# A nanobody against an exposed phenylalanine and its neighboring helices

A phenylalanine projected from a strand of the target into the framework face of the nanobody, with helices and their connecting loops forming much of the surrounding site. The target was an unannotated protein from Actinomycetota, or possibly one domain of it. Every structure described here was computed, and each gain, loss or lack of effect was likewise an estimate rather than a measurement.

Target sequence: MDDNGYLAITDRIKDMFIVGGFNAYPAEIENALLTHPSVAQVAVVGQPDDRLGEVGHAFVVLRTEQTVSEQELIEWSRQCMANYKVPRHVTFVDLLPLNASGKVLKYELRARTLG

Starting nanobody: QVQLVESGGGMVQPGGSLRLSCAASGFTISSYPMSWVRRAPGKGPEWVSTIFIRGGRTDYADSVKGRFTISRDNAKNTLYLQMNSLKPEDTALYYCAKDDYEGPSLGDYWGQGTQVTVSS

Computed backbone of the complex, before any changes:
């Protein structure tokens, strides 16, 4: 498959994780987090959790001159998304890992949560 | 102490309407996000709708958007779900839920549910 065919297949595979039996979709959570005034970029992955099976882990790039703590962003999220969608972990990063097309390499992010 | 009692379910034909109620006690409903969740036969839980604390802000699953309306009456400490244009796919046991991030799962604060059956 060429790059267009490979990207089309990748785009058709739904990114999803399961929180306490609920299907969580990173794109919905990412879109909500992007409405926060301090957030410039975000990628959400599922992370193993003993209690819920998986929980959301948000990797966040902050806007220049902005600060927000993990707890503050989680509490903000409680006010704008259903409870199962609220990330339980937030890691602030300088940049997200991207492929040549500019798409976030979520496999690398998931690997960082396996520790 | 926290109790949620759902009611208003029943059997309706496709295209019909129902209004579900959830009477809450042991907490003030206006102080927490409140959700409706449903569980169809043989399926896991499906989030339906949430009403948030500020300004009556609401959100809906795509499958119900435009047909269902979540609301609450703070004086009665009661949550509602108005369901219009019902489809067979809406058949499920419907629960209301208090948003509590400290619980072991999202379902820890559900009531017994109220059955909605949509069939010809």
């Amino acid at each position: 498959m060429d790059d267009n065919g490979y990207l089309a297949i990748t785009d058709r595979i739904k990114d999803m994780f399961i929180v306490g039996g609920f299907n969580a979709y990173p794109a919905e959570i990412e879109n909500a987090l992007l409405t926060h005034p301090s957030v410039a970029q975000v990628a959400v992955v599922g992370q193993p959790d003993d209690r819920l099976g998986e929980v959301g882990h948000a990797f966040v790039v902050l806007r220049t001159e902005q600060t927000v703590s993990e707890q503050e962003l989680i509490e903000w999220s409680r006010q704008c998304m259903a409870n199962y969608k609220v990330p339980r972990h937030v890691t602030f990063v300088d940049l997200l890992p991207l492929n040549a097309s500019g798409k976030v390499l979520k496999y690398e992010l998931r690997a960082r949560t396996l520790g | 102490q926290v109790q949620l009692v759902e009611s208003g379910g029943g059997m309706v034909q496709p295209g019909g309407s129902l209004r579900l109620s959830c009477a809450a006690s042991g907490f003030t409903i206006s102080s927490y996000p409140m959700s409706w969740v449903r569980r169809a036969p043989g399926k896991g839980p499906e989030w339906v709708s949430t009403i948030f604390i500020r300004g009556g802000r609401t959100d809906y699953a795509d499958s119900v958007k435009g047909r269902f309306t979540i609301s609450r009456d703070n004086a009665k400490n009661t949550l509602y779900l108005q369901m219009n244009s019902l489809k067979p796919e809406d058949t499920a046991l419907y629960y209301c839920a208090k948003d509590d991030y400290e619980g072991p799962s999202l379902g820890d604060y559900w009531g017994q549910g109220t059955q909605v059956t949509v069939s010809s």

Residues were numbered sequentially along each chain, without an antibody numbering scheme. In the starting model, the binder's framework residues V37, P45 and W47 enclosed target F22, together with L106 of CDR3. From CDR2, F52 lay against target Q79, C80 and M81 at the end of a helix, and R57 hydrogen-bonded to the Q79 backbone. From CDR3, D99 and L106 met target N83, Y101 rested on target R78, V86 and R88, and the G103 backbone hydrogen-bonded to target R51.

Each candidate was made from, and compared with, the best sequence up to that point, called the working design.

## The CDR3 tip and the edge of CDR2

The candidate carrying P104→N and S105→Y was about as good a predicted binder as the start, which remained the working design. Binder S105 had only grazed target R51 and L52, whereas the tyrosine lay against L52, N83 and Y84. N104 kept the proline's faint contact with target R51 but not with L52, and binder G103 lost its hydrogen bond. A gain at one position may have offset a loss at the other.

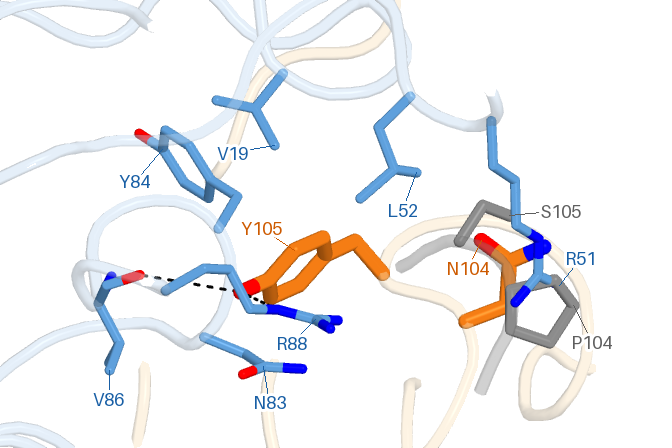
S105→Y and P104→N near target R51, L52, N83 and Y84, with old side chains gray, new ones orange and target residues blue. Here and below, any dashes link polar atoms that lie close in one sampled model; some don't hold up in repeat predictions, and the text doesn't count them.

R54→I with E102→D gave a better predicted binder, and both mutations were carried forward. Binder R54 had made no lasting contact, but the isoleucine settled against target Q79. Position 102 stayed acidic and only brushed target R51, as before. The new nonpolar contact with the helix seemed the likelier source of the gain, although neither mutation was tried alone.

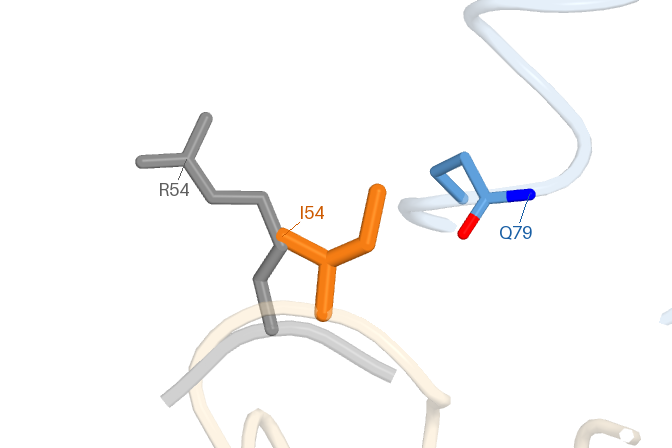
R54→I beside target Q79.

Combining P33→Y with S105→V made a far poorer predicted binder. P33, in CDR1, had lightly touched target R78, and S105 had done the same with target L52. The candidate could not be placed reliably on the target, so there were no new contacts to interpret. Such slight original contacts did not explain the drop, and either mutation could have caused it.

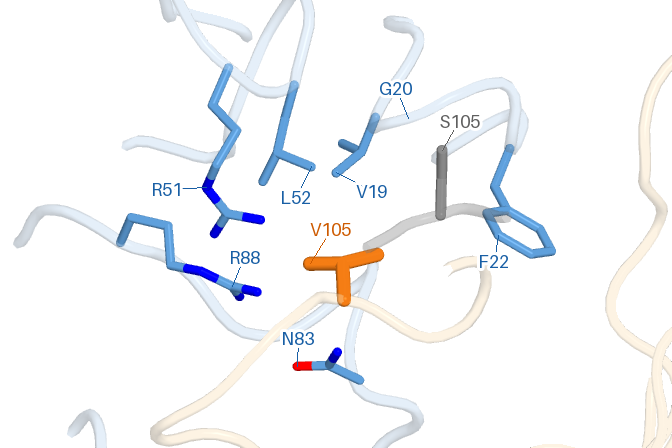
S105→V, laid onto the earlier design's pose, near target F22, R51, L52 and N83.

## CDR2 and the end of the target helix

A far poorer predicted binder also came from F52→N with D59→Y. The binder's F52 ring had covered target Q79, C80 and M81, while D59 had sat just within reach of C80 and K85. No dependable binding mode remained. Replacing the ring with a small amide plausibly removed needed hydrophobic surface, but the bulky tyrosine could also have contributed.

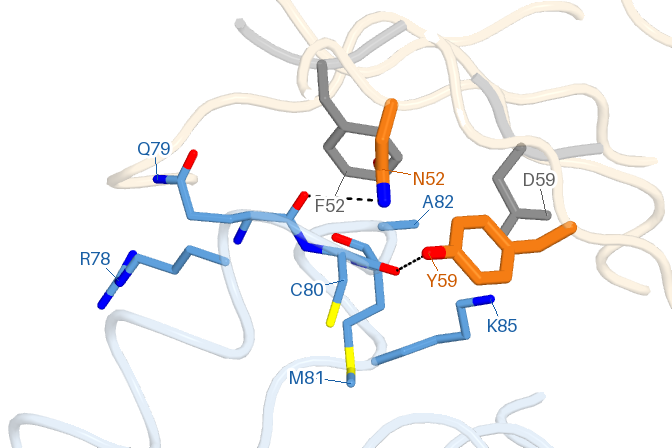
F52→N and D59→Y beside target R78 through A82 and K85.

D59→P on its own produced a much poorer predicted binder. The aspartate's contacts with target C80 and K85 had been marginal, yet with proline the whole complex became uncertain. Proline restricts the backbone and lacks an amide hydrogen, so it may have distorted this part of CDR2, besides removing a negative charge near the target lysine.

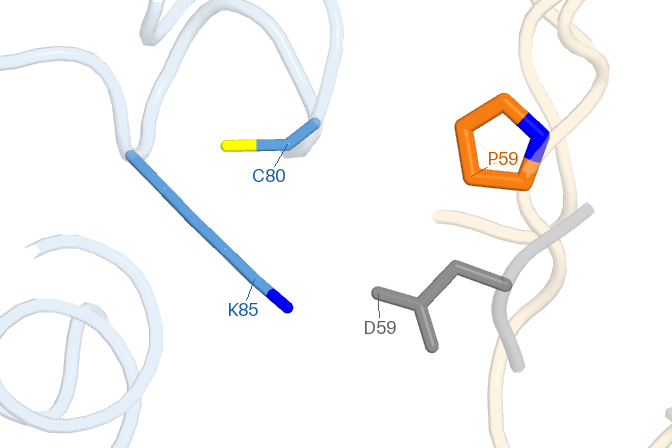
D59→P near target C80 and K85.

With R57→D and D99→L, the candidate was a far poorer predicted binder. In the working design, R57 by then only skimmed target Q79 and C80, and D99 lay against target N83. The model found no convincing arrangement once one charge was reversed and the other removed. Leucine may have been an unsuitable neighbor for the N83 amide, though the two effects could not be separated.

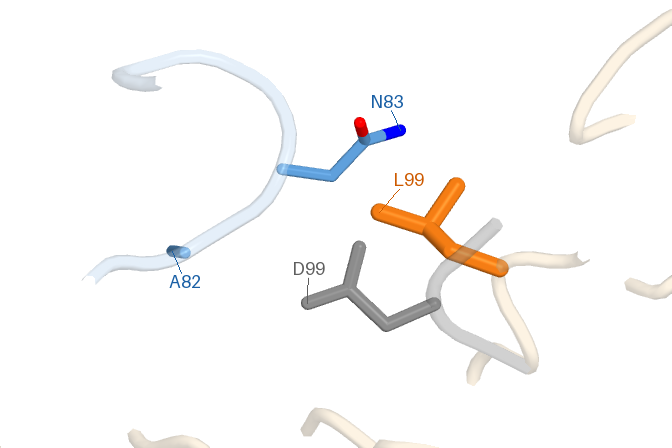
D99→L, laid onto the earlier design's pose, beside target A82 and N83.

## CDR3 between target L52 and N83

S105→T left the nanobody an equivalent predicted binder and was not kept. The threonine traded the serine's glancing contact with target L52 for equally light ones with N83 and Y84, while binder F52 gained contact with target R78. One added methyl group apparently buried too little surface to matter.

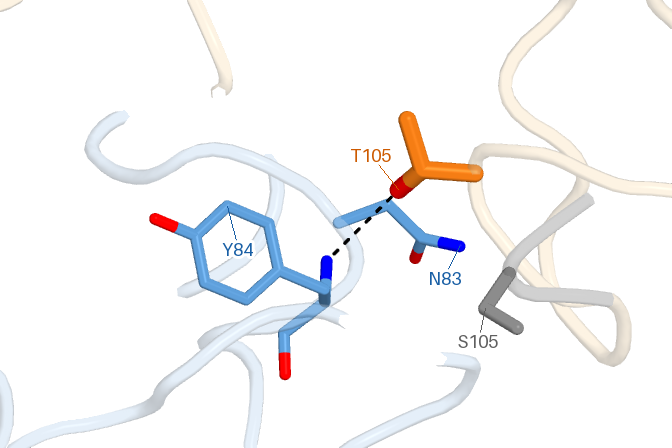
S105→T near target N83 and Y84, with the old binder laid onto the new pose.

The pair G103→N and S105→Q made neither a better nor a poorer predicted binder, so the working design stood. The glutamine reached far enough to rest on target L52, and binder D99 gained a hydrogen bond to target N83. However, position 103 gave up its backbone hydrogen bond to target R51 and was left loosely touching R51 and N83. These changes may have roughly cancelled.

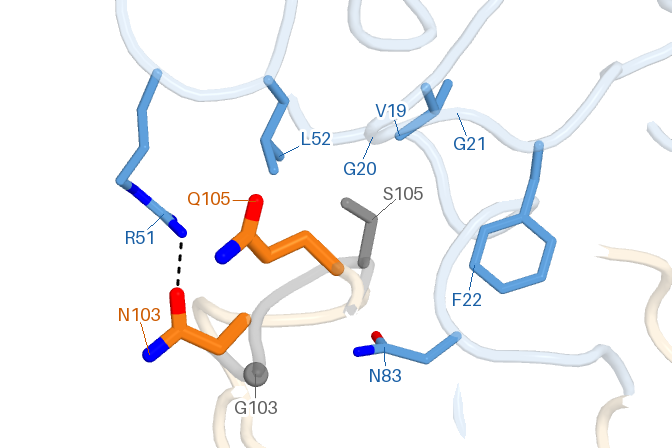
S105→Q and G103→N near target F22, R51, L52 and N83.

S105→F yielded a better predicted binder and entered the working design. Where the serine had scarcely reached target L52, the phenyl ring lay against N83. A broad, flat side chain probably covered this surface better than serine, threonine or glutamine could. Tyrosine had also reached N83 without a net gain, but it carried an extra hydroxyl and had come with P104→N.

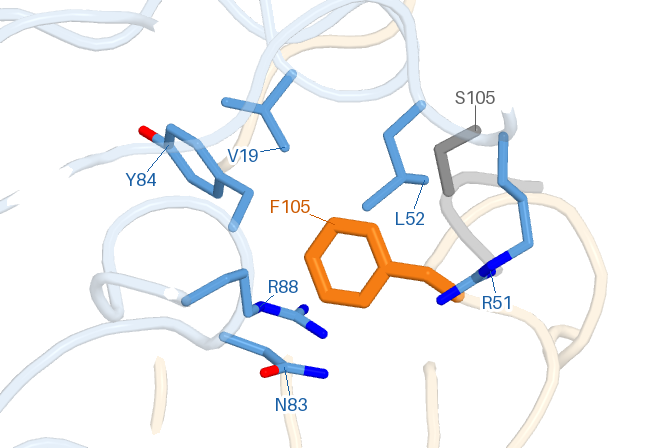
S105→F near target L52, N83 and Y84, with the old binder laid onto the new pose.

## The hydrophobic contacts at target M81 and F22

The candidate with F52→N and L106→V was a much poorer predicted binder. Binder F52 had spanned target R78 through M81, and L106 had leaned on target F22. With both hydrophobic contacts altered, the nanobody had no well-defined position. Asparagine at 52 had again accompanied a large loss, although shortening the leucine could have mattered too.

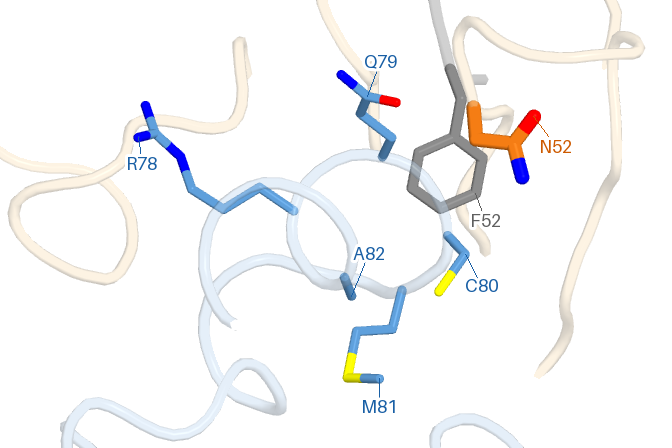
F52→N facing target R78, Q79, C80, M81 and A82.

F52→Y gave a poorer predicted binder. The tyrosine still covered target Q79, C80 and M81 and added hydrogen bonds to the backbone of M81 and A82, but it lost the contact with R78. A hydroxyl must shed water to enter an interface, and the new bonds may not have repaid that cost.

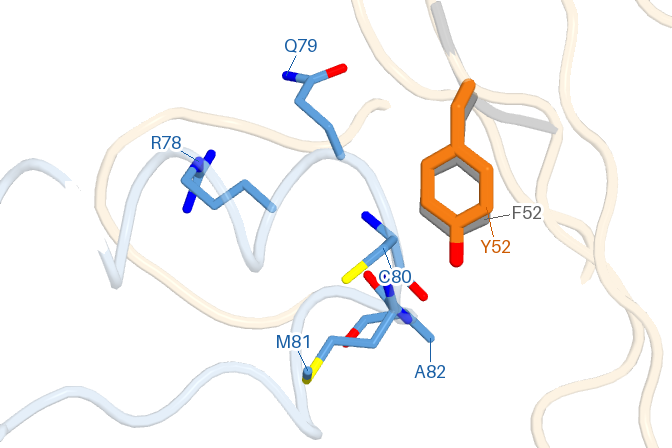
F52→Y beside target R78 through A82.

## CDR3 and the target's arginines

After G103→R, the nanobody was a comparable predicted binder, and the glycine was retained. G103 had at this stage only a slight contact with target R51, and the mutation put a positive charge near that arginine. The lack of a penalty suggested that the long side chain could stay in solvent, where repulsion would be screened.

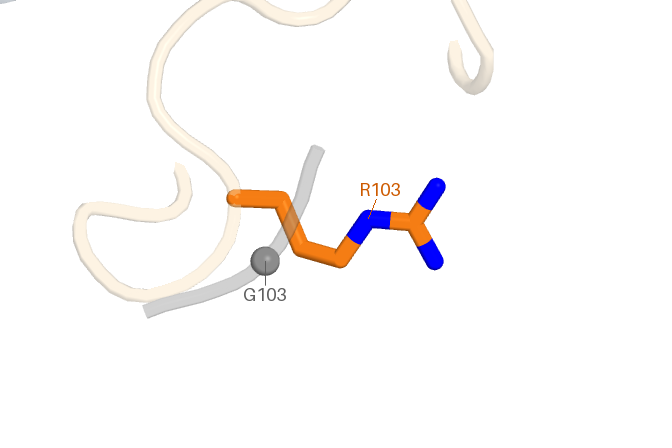
G103→R, with no target residue close enough to be drawn.

Y101→R resulted in a similar predicted binder and was not adopted. The tyrosine had lain across target I74, R78, V86 and R88. The arginine instead formed a salt bridge with target E75, while approaching the like charge of R78. The ion pair may have compensated for the lost ring contacts, with nothing left over.

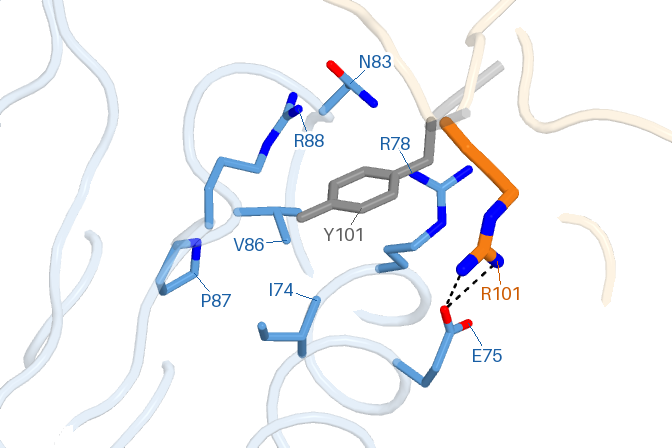
Y101→R among target I74, E75, R78, V86 and R88.

Together, F52→G and G103→D made a far poorer predicted binder. Glycine removed the entire side chain that had covered target R78 through M81, and the complex could no longer be modelled with confidence. Binder position 103 had only grazed target R51 and had tolerated other residues, so the missing ring was the stronger suspect, though it was not isolated.

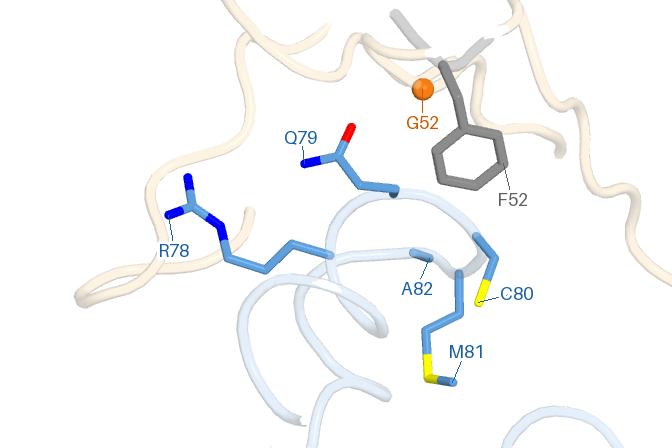
F52→G opposite target R78 through A82.

D99→P paired with Y101→A was likewise a far poorer predicted binder. Binder D99 had contacted target N83, and Y101 had covered target I74, R78, V86 and R88. No trustworthy placement emerged. Proline might have redirected CDR3, alanine might have left that surface bare, or both.

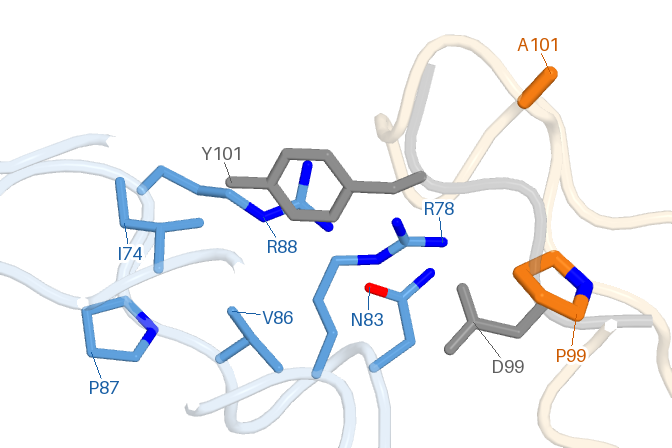
Y101→A and D99→P, laid onto the earlier design's pose, near target R78, N83, V86 and R88.

## The returning arm of CDR3

G107→F produced a better predicted binder, which became the working design. The glycine had no persistent contact, whereas the ring met both target F22 and N83. Elsewhere, binder D59 gained a hydrogen bond to the target A82 backbone and a salt bridge with K85. Binder Y101 exchanged target I74 for N83, and P45 lost contact with target G21. The ring probably extended the hydrophobic enclosure of F22, and a small reseating of the nanobody may have helped.

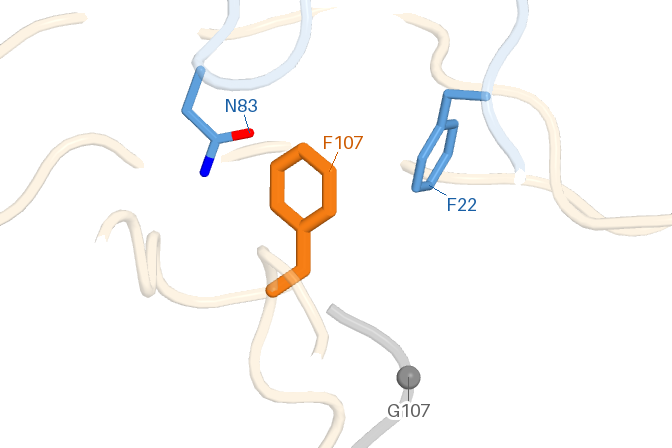
G107→F beside target F22 and N83, with the old binder laid onto the new pose.

P104→N, this time alone, gave a poorer predicted binder. The proline had only brushed target R51 and L52, and the asparagine still brushed R51. Farther away, however, binder D59 lost its hydrogen bond to target A82, and Y101 came off target N83 and V86. The proline's role was probably to hold the loop's shape. That would fit with this mutation having masked a benefit of S105→Y earlier.

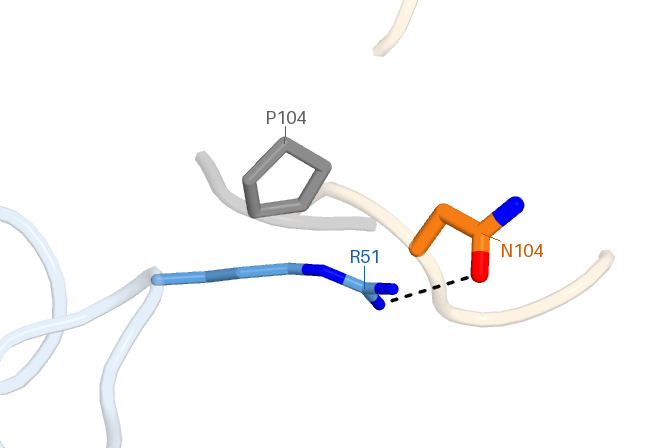
P104→N near target R51, with the old binder laid onto the new pose.

## CDR2 against target C80 and M81

With F52→L, the nanobody was a better predicted binder, and the mutation was kept. The leucine held on to target C80 and M81 while giving up R78 and Q79. Binder T50 came into contact with target A82, and D99 and Y101 no longer pressed against target N83. The contacts alone did not clearly explain the gain. A compact side chain that was still hydrophobic may have let CDR2 sit more snugly, a combination that tyrosine, asparagine and glycine did not offer.

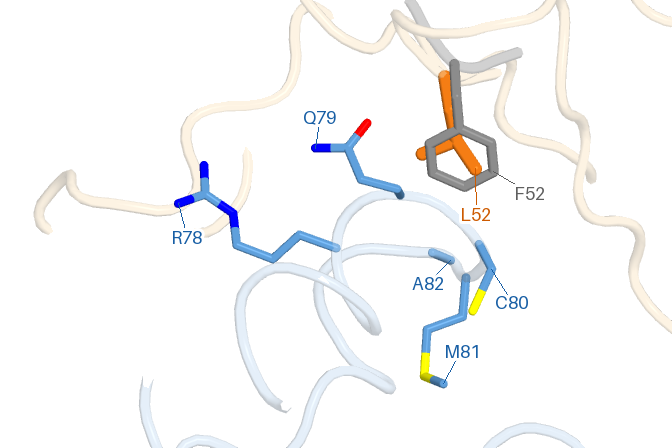
F52→L beside target R78, Q79, C80, M81 and A82.

## The interface as a whole

The best design of the series carried F52→L, R54→I, E102→D, S105→F and G107→F. It was a far better predicted binder than the start, and its interface was modelled with confidence.

Final nanobody: QVQLVESGGGMVQPGGSLRLSCAASGFTISSYPMSWVRRAPGKGPEWVSTILIIGGRTDYADSVKGRFTISRDNAKNTLYLQMNSLKPEDTALYYCAKDDYDGPFLFDYWGQGTQVTVSS

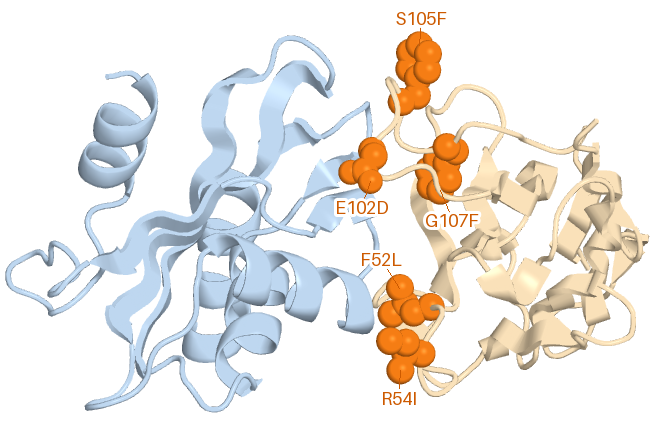
The whole final complex, with the target pale blue, the binder pale orange and side chains that differ from the start as orange spheres.

The predictions favored a hydrophobic enclosure for target F22, built from binder V37, P45, W47, L106 and an aromatic ring at 107. L106 also reached target V19, L52, N83 and Y84. Target N83 had polar partners as well, hydrogen-bonding to binder D99 and the L106 backbone. Phenylalanine was favored at binder position 105, although it was not among the steady contacts in the final model.

Along target Q79 to M81, the predictions favored medium-sized aliphatic side chains: leucine at binder position 52 and, less certainly, isoleucine at 54. Polar contacts flanked them, with binder R57 bonding to the target Q79 backbone, and D59 to the A82 backbone and K85. The rim was more permissive. Binder Y101 lay on target R78, V86 and R88, and G103 bonded to target R51, but either position accepted arginine with little predicted change.

The changes to avoid were a hydroxyl on the ring at binder position 52, a proline at 59, and asparagine in place of the proline at 104. On the weaker evidence of paired mutations, the predictions also argued against small or polar residues at 52 and against replacing the aspartate at 99 with a nonpolar residue.